# Side-chain replacements in a minibinder against a STAS/SEC14 protein

The target is a STAS/SEC14 domain-containing protein from Myxococcia.

Target sequence: MGQVLFDEKGKPLMRMTYQGSCDDAEWERHIDQMSEWARRGDRYAVVIDAREVGRVPATQRRGIMDWIKSDREHLRANCAGGALIFTTALQQGLWTAISWVTPSPIPVKVFRDVPAAEAWLRGQLETKMAS

Starting binder: GRRRRGRDDDEEEEEEDEEEFMEQIAEVIEEVFEHVSRKLRKANGGHHVDPEDVIAAADKKFKELLASGDYTPRQKRKFSKQYKLAKEKFLRDN

In silico complex, binder last:
């Protein structure tokens, strides 16, 4: 049974951790949580640790694309960036190909480790806050 | 028996997962020419764009895909084969 863990201890630097393959109900719950962060009105950035992610079927991927479209304005207003952490080239390749057709409203960058991801996101938060 | 303690089952499942990801990537590769064509037409004020310009832009996107990860030679060959088929289809239709 897969799940997505959410951690706000490092606010405004939030953390999501994918573990295994989620059923549709858990996938929807994690989308709802992402939406809550985007709509909260606070500035934030997110580390998206996908190193232990399992299968993400096409319907679940479409759900993410639909969510991005639905919350585009909230994401632009509140989210300074997302740092994706992958372990497999195929997962990264699929992300790269999907990004051709569903542009992200926020900066997204891929990393291999958490320290590099966090350093980049702190820079993104400082840039937006200075404006 | 001949089978190891479930590792053969794990390897088959991993291969099926890899093939599913590969197939999904192949599906998006097939869409690249339509996407690039639409983007170039928009940049050209909605006017016709030469197929050669679409191919050059799609070639750039495909090179970016290959550079995006440390793919095995087998994976690169499969992506390249799928890209060649998509390009041939685009040329037939345009």
């Amino acid at each position: 049974m897969g799940q997505v863990l959410f951690d706000e201890k490092g606010k405004p630097l939030m953390r999501m951790t994918y573990q295994g393959s989620c059923d549709d109900a858990e996938w929807e719950r994690h989308i709802d949580q992402m939406s809550e962060w985007a709509r909260r009105g606070d500035r934030y950035a997110v580390v998206i640790d996908a190193r232990e992610v399992g299968r993400v079927p096409a319907t679940q991927r479409r759900g993410i694309m639909d969510w991005i479209k639905s919350d585009r304005e909230h994401l632009r207003a509140n989210c300074a960036g997302g740092a994706l952490i992958f372990t497999t080239a195929l997962q990264q390749g699929l992300w790269t190909a999907i990004s051709w057709v569903t542009p992200s409203p926020i900066p997204v960058k891929v990393f291999r480790d958490v320290p590099a991801a966090e350093a980049w996101l702190r820079g993104q938060l400082e840039t937006k806050m200075a404006s | 028996g001949r089978r190891r303690r479930g590792r053969d089952d794990d390897e088959e499942e991993e291969e099926e997962d890899e093939e599913e990801f590969m197939e999904q990537i192949a599906e998006v590769i097939e869409e690249v020419f339509e996407h690039v064509s639409r983007k170039l037409r928009k940049a050209n004020g909605g006017h016709h764009v030469d197929p050669e310009d679409v191919i050059a832009a799609a070639d750039k996107k495909f090179k970016e895909l290959l550079a995006s990860g440390d793919y095995t030679p087998r994976q690169k060959r499969k992506f390249s084969k799928q890209y060649k088929l998509a390009k041939e289809k685009f040329l037939r239709d345009n």

All structures here are predictions, and the binding outcomes are computed from them rather than measured.

## 1. Position 25

Relative to the starting binder, valine in place of Ile25 leaves the predicted association essentially unchanged. Neither version settles convincingly on the target, so this first-helix trim has no contacts to interpret. The starting design remains the parent.

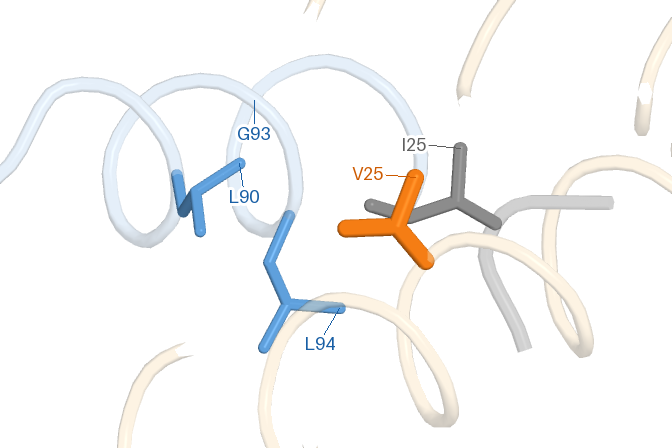
Valine in place of Ile25 near target Leu90, Gly93 and Leu94, with the old side chain gray, the new one orange and the target's residues blue. Here and below, any dashes link polar atoms that lie close in one sampled model; the discussion ignores those that don't recur across predictions.

## 2. Positions 17 and 20

Tyrosine in place of Asp17, with methionine in place of Glu20, boosts predicted binding. The first helix now docks: Tyr17 hydrogen-bonds to the target's Val53 backbone and Gln91, while Met20 lies against target Gly54 and Arg55. Both probably settle against this loop more easily than the acids, which are costly to bury, though their contributions can't be separated. This becomes the parent.

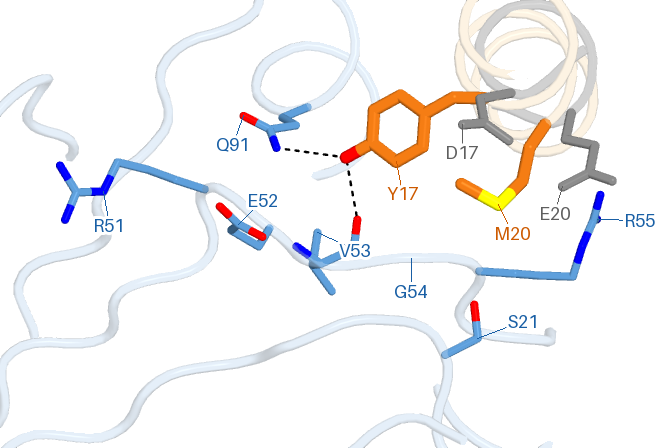
Tyrosine in place of Asp17 and methionine in place of Glu20 near target Val53, Gly54, Arg55 and Gln91, with the old binder laid onto the new pose.

## 3. Position 18

The next candidate has aspartate in place of Glu18, and the prediction is enhanced binding. Either acid touches target Leu90. Along the helix, binder Ile29 takes over from Val28 against target Trp100, and binder Ile25 leaves target Leu90. The shorter side chain may let the helix seat differently, and it is carried forward.

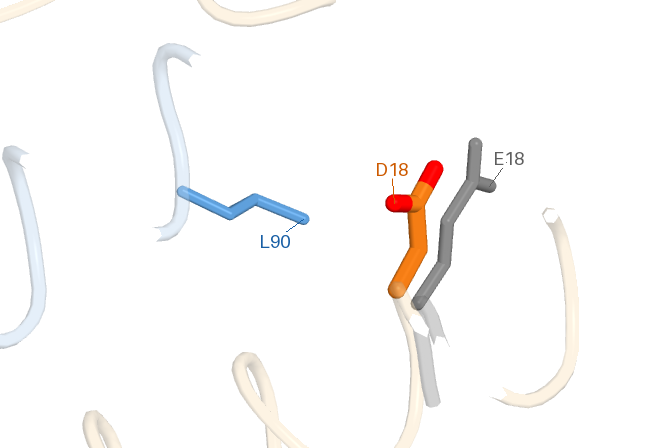
Aspartate in place of Glu18 beside target Leu90.

## 4. Positions 10, 21 and 69

With alanine in place of Asp10, isoleucine in place of Phe21 and alanine in place of Gly69, the binder is predicted to hold on far more tightly. Position 10 makes no lasting contact either way. Ile21 keeps target Leu90 and Leu94 but gives up the ring's contacts with Val53 and Gln91. In the binder's loop, Ala69 rests on target Ala89 and Gln92, where glycine only grazed Ala89.

Binder Gln24 also gains a hydrogen bond to the target's Gly54 backbone, binder Glu31 a salt bridge to target Arg61, and binder Tyr71 contact with target Gly93. A smaller residue at 21 and an added methyl at 69 plausibly allow a closer fit, but no replacement is isolated. All three enter the parent.

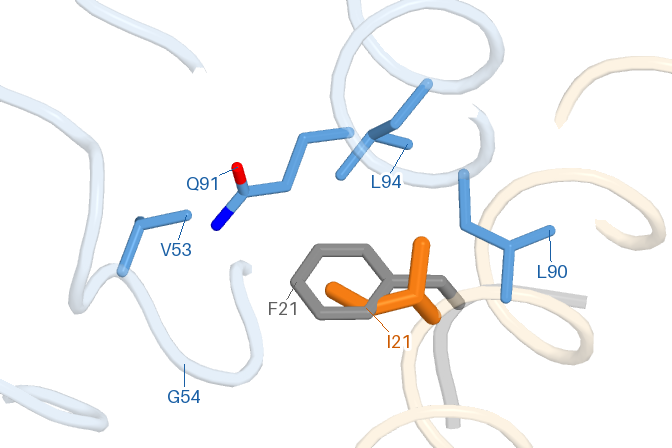
Isoleucine in place of Phe21 among target Val53, Leu90, Gln91 and Leu94.

## 5. Positions 23, 61 and 79

Glutamine in place of Glu23, arginine in place of Lys61 and tyrosine in place of Phe79 greatly weaken the modelled association. Position 23 loses its salt bridge to target Arg55, position 79 loses its faint contact with target Leu90, and position 61 stays on target Trp100. The binder's Ala69 and Tyr71 also slip off target Gln92 and Gly93. Several losses may contribute, and the parent stays.

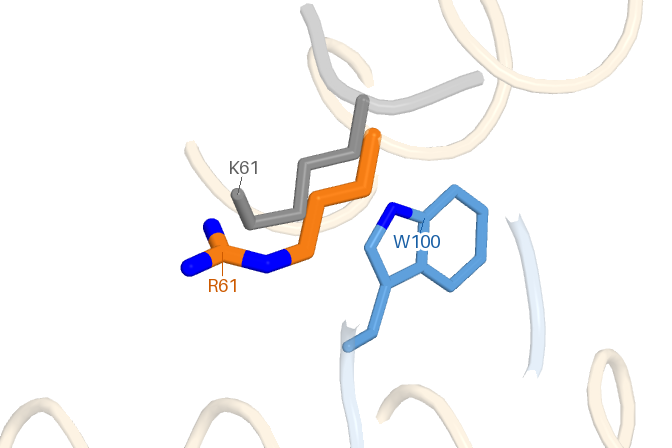
Arginine in place of the binder's Lys61 beside target Trp100.

## 6. Positions 21, 22 and 63

Threonine in place of Ile21, leucine in place of Met22 and glutamate in place of Lys63 sharply reduce predicted binding. Positions 21 and 22 both still touch target Leu90, 21 keeps Leu94, and 63 remains off the interface. Binder Gln24 loses its bond to target Gly54. Threonine's hydroxyl between two leucines is a reasonable suspect, though unproven. None is kept.

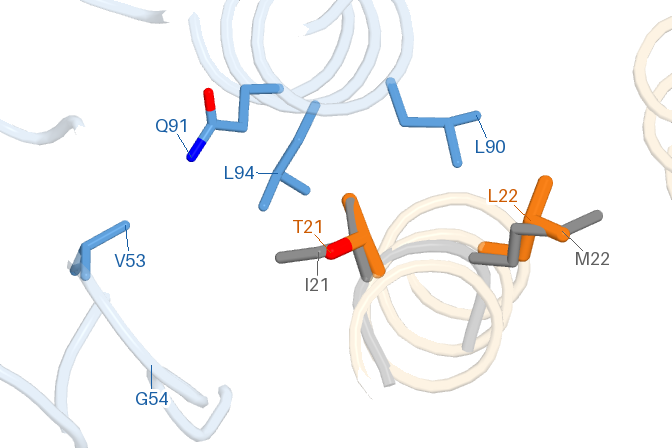
Threonine in place of Ile21 and leucine in place of Met22 near target Leu90, Gln91 and Leu94.

## 7. Positions 31 and 68

This candidate carries methionine in place of Glu31 and asparagine in place of Ser68, and impaired binding is the prediction. Asn68 hydrogen-bonds to target Thr96, which serine simply touched. Met31, however, cannot form the salt bridge to target Arg61, and binder Gln24 loses its bond to target Gly54. The missing charge pair probably outweighs the new bond, and the parent is unchanged.

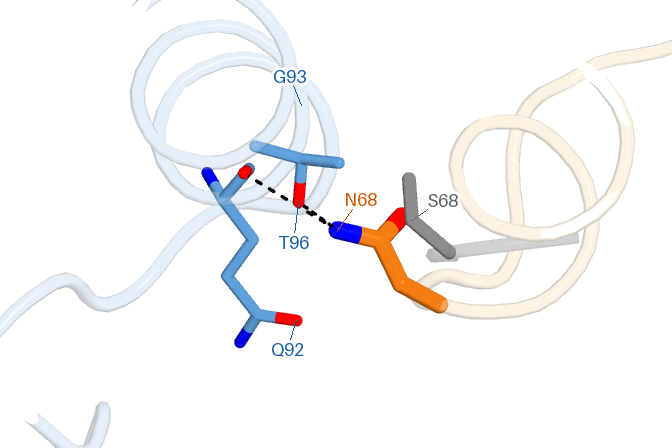
Asparagine in place of Ser68 near target Gln92, Gly93 and Thr96.

## 8. Position 65

With methionine in place of Leu65, the binder is expected to hold on much more loosely. This second-helix residue keeps target Thr96 and Trp100 but loses Gly93. Glycine leaves a hollow on a helix surface, which branched leucine may fill better than flexible methionine, though the contacts hardly explain so large a drop. Leucine stays.

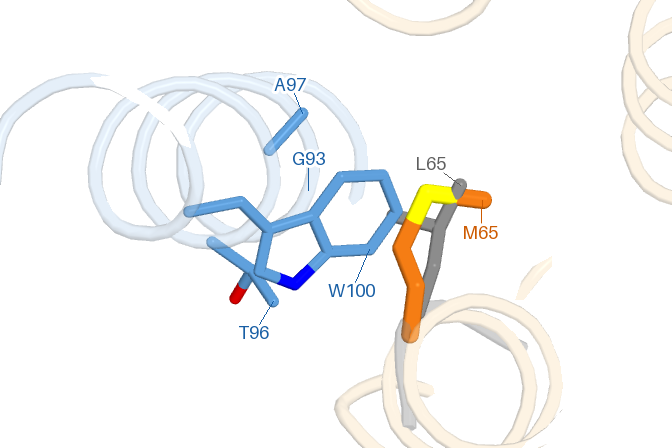
Methionine in place of Leu65 near target Gly93, Thr96 and Trp100.

## 9. Positions 17, 25 and 70

Arginine in place of Tyr17, threonine in place of Ile25 and serine in place of Asp70 weaken the predicted association. Arg17 loses both of tyrosine's hydrogen bonds and only brushes target Glu52. Ile25 covered target Leu90, Gly93 and Leu94, whereas threonine scarcely reaches Leu94. Position 70 still grazes target Ala89, but its neighbours Ala69 and Tyr71 pull away from it. Lost bonds and lost nonpolar cover could both matter. The parent stands.

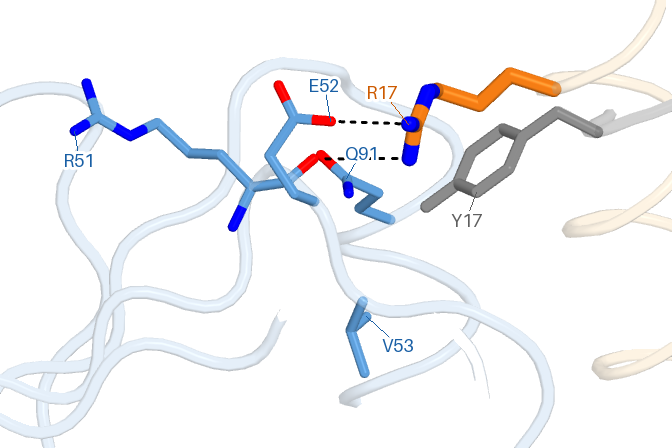
Arginine in place of Tyr17 near target Glu52, Val53 and Gln91.

## 10. Positions 24 and 31

Leucine in place of Gln24, with glutamine in place of Glu31, greatly reduces computed binding. Leu24 touches target Arg61 and Leu94 but cannot make glutamine's hydrogen bonds to the target's Gly54 and Val56 backbone. Neutral Gln31 loses the Arg61 salt bridge. Removing two polar anchors at once likely explains the result, and neither replacement is kept.

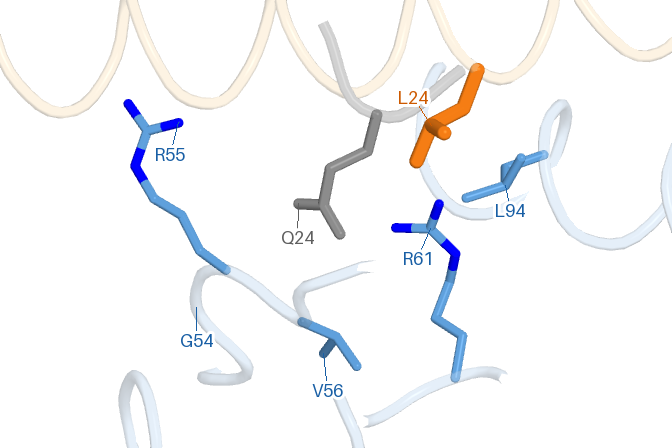
Leucine in place of Gln24 near target Gly54, Val56, Arg61 and Leu94.

## 11. Position 58

The binder receives methionine in place of Ala58, and binding is predicted to improve. Neither side chain makes lasting target contact. Binder Val32 gains target Val101 and binder Phe79 gains target Leu90, while binder Gln24 and Leu65 lose the Gly54 bond and the Trp100 contact, respectively. The effect looks indirect, perhaps through how the binder's helices pack together. This is the new parent.

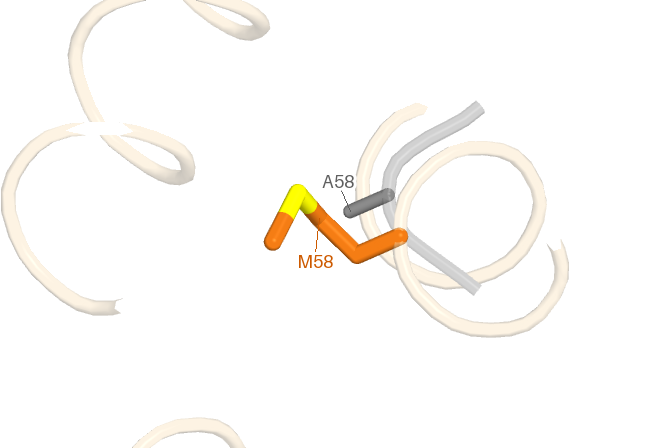
Methionine in place of the binder's Ala58, with no target residue close enough to draw.

## 12. Positions 27, 35 and 68

With methionine in place of Glu27, tyrosine in place of His35 and valine in place of Ser68, the predicted hold is about as tight as the parent's. Position 27 loses its salt bridge to target Arg55, Tyr35 sits on target Val101 as histidine did, and Val68 only skims target Gln92, Gly93 and Thr96. That bridge seems dispensable, unless another replacement compensates. The parent is retained.

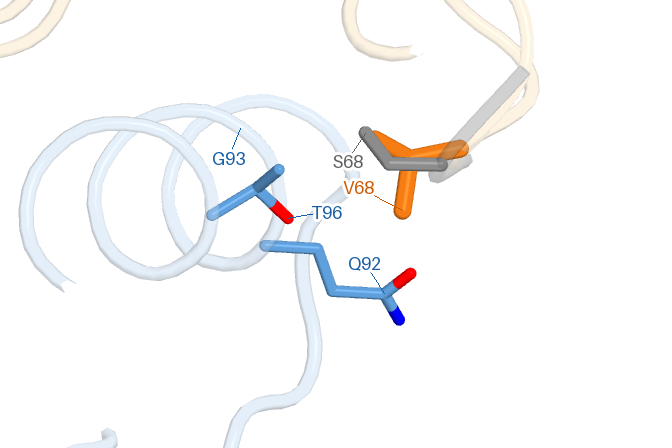
Valine in place of Ser68 near target Gln92, Gly93 and Thr96.

## 13. Position 71

Methionine in place of Tyr71 greatly weakens the modelled association. The tyrosine ring in this loop lies on target Ala89 and Leu90, which methionine hardly reaches. Binder Ser68 and Ala69 also lose target Thr96 and Gln92, suggesting that the ring helps seat the whole loop. Tyrosine stays.

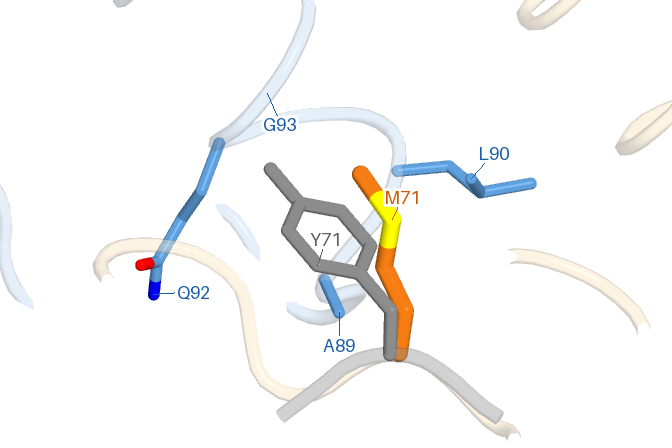
Methionine in place of Tyr71 near target Ala89 and Leu90.

## 14. Position 71 again

Phenylalanine in place of Tyr71 makes no real difference to predicted binding. It keeps target Ala89 and Leu90 and adds Gly93, so the ring appears to matter more than the hydroxyl. The parent keeps tyrosine.

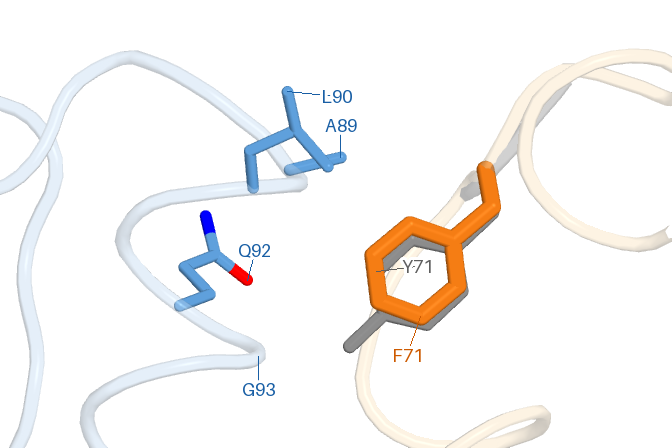
Phenylalanine in place of Tyr71 near target Ala89, Leu90 and Gly93.

## 15. Positions 61 and 71

The candidate has phenylalanine in place of Lys61 and glutamate in place of Tyr71, and the prediction is severe impairment. Phe61 stays on target Trp100, but Glu71 retains only target Ala89, and binder Ile21, Ile25 and Ser68 each lose a contact. Trading the ring for a charge beside a nonpolar patch is the likelier cause, although Phe61 may contribute. Both are dropped.

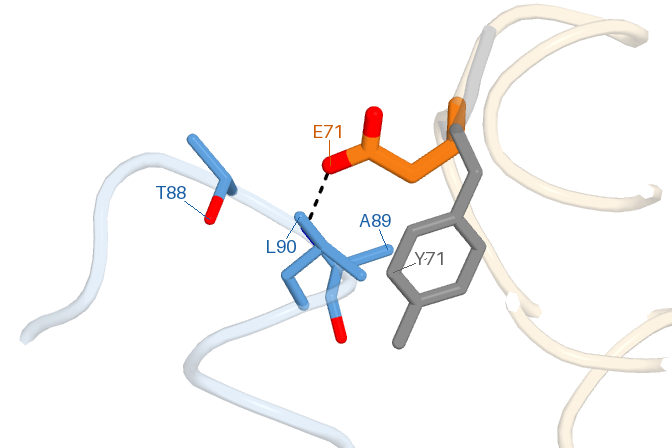
Glutamate in place of Tyr71 near target Ala89 and Leu90, with the old binder laid onto the new pose.

## 16. Position 12

With glutamine in place of Glu12, the binder is expected to hold on about as tightly as the parent. Neither residue engages the target, so this charge seems unimportant. The parent carries on.

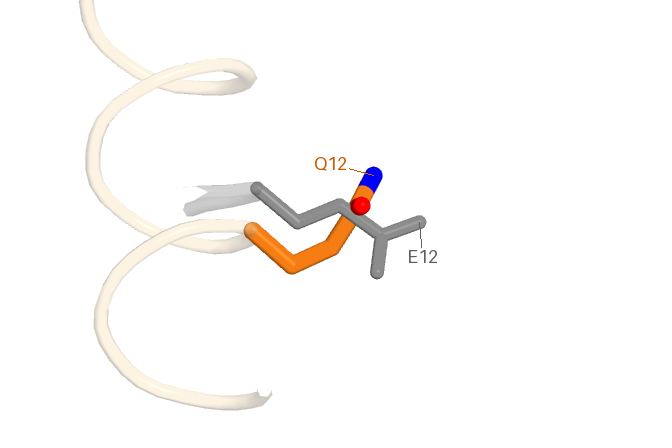
Glutamine in place of Glu12, with no target residue close enough to draw.

## 17. Position 23

Aspartate in place of Glu23 leaves the computed association about the same. In this parent, glutamate only brushes target Arg55, so little is lost when the shorter acid falls out of reach. The replacement is not adopted.

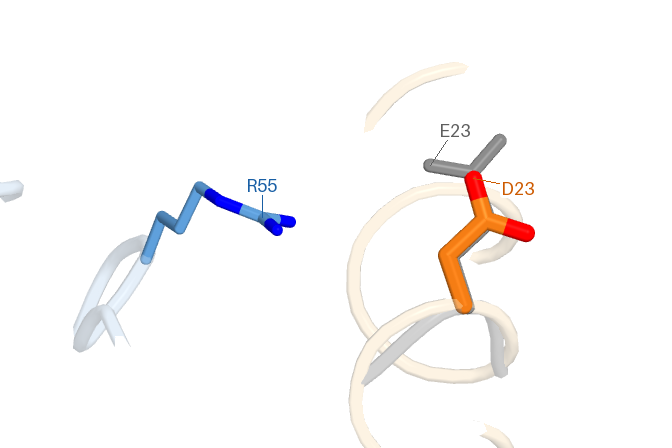
Aspartate in place of Glu23 near target Arg55.

## 18. Positions 68 and 82

Glutamate in place of Ser68, with isoleucine in place of Gln82, has no net effect on predicted binding. Glu68 adds a hydrogen bond to target Thr96, and position 82 stays off the interface. Meanwhile, binder Leu65 shifts from target Gly93 and Thr96 to Trp100, and binder Ala69 leaves target Gln92. The gains and losses may cancel, and the parent remains.

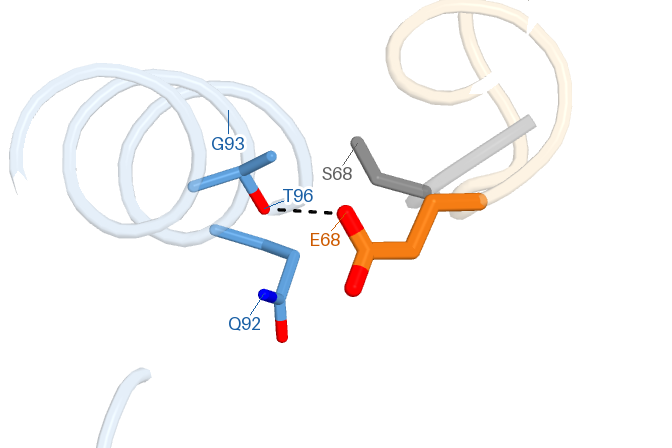
Glutamate in place of Ser68 near target Gln92, Gly93 and Thr96.

## What this target wants

The best design is candidate 11, which carries Ala10, Tyr17, Asp18, Met20, Ile21, Met58 and Ala69. It has a confidently modelled interface and far better predicted binding than the start.

Final binder: GRRRRGRDDAEEEEEEYDEMIMEQIAEVIEEVFEHVSRKLRKANGGHHVDPEDVIAAMDKKFKELLASADYTPRQKRKFSKQYKLAKEKFLRDN

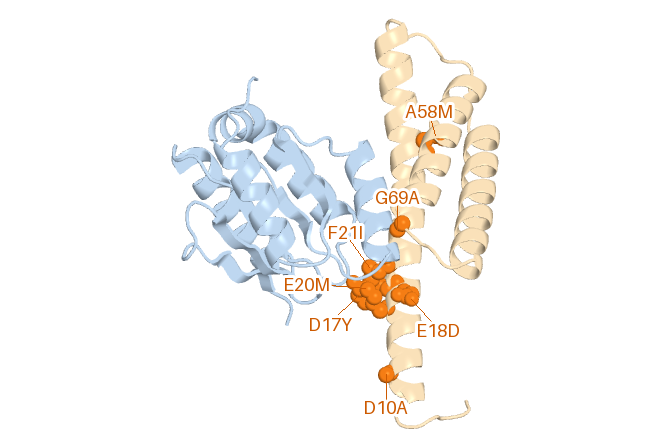
The final complex, with the target pale blue, the binder pale orange and side chains that differ from the start as orange spheres.

The predictions favor nonpolar cover for the target helix running from Ala89 to Val101. The binder supplies branched side chains at 21, 25 and 65 around target Leu90, Gly93 and Leu94, and valines at 28 and 32 farther along. Its loop does well with alanine at 69 and an aromatic ring at 71.

Beside that helix, the predictions favor polar partners: binder Tyr17 and Gln24 for the backbone of the target's Val53 to Val56 loop, and binder Glu31 for target Arg61, although these were only changed alongside other positions. Aspartate at binder position 18 and methionine at 58 each help, apparently indirectly, while 12 and 68 look tolerant.

The clearest things to avoid are methionine at binder positions 65 or 71. Combined replacements also argue against threonine at 21 or 25, a charge at 71, and removing the hydrogen-bonding groups at 17 and 24 or the acid at 31.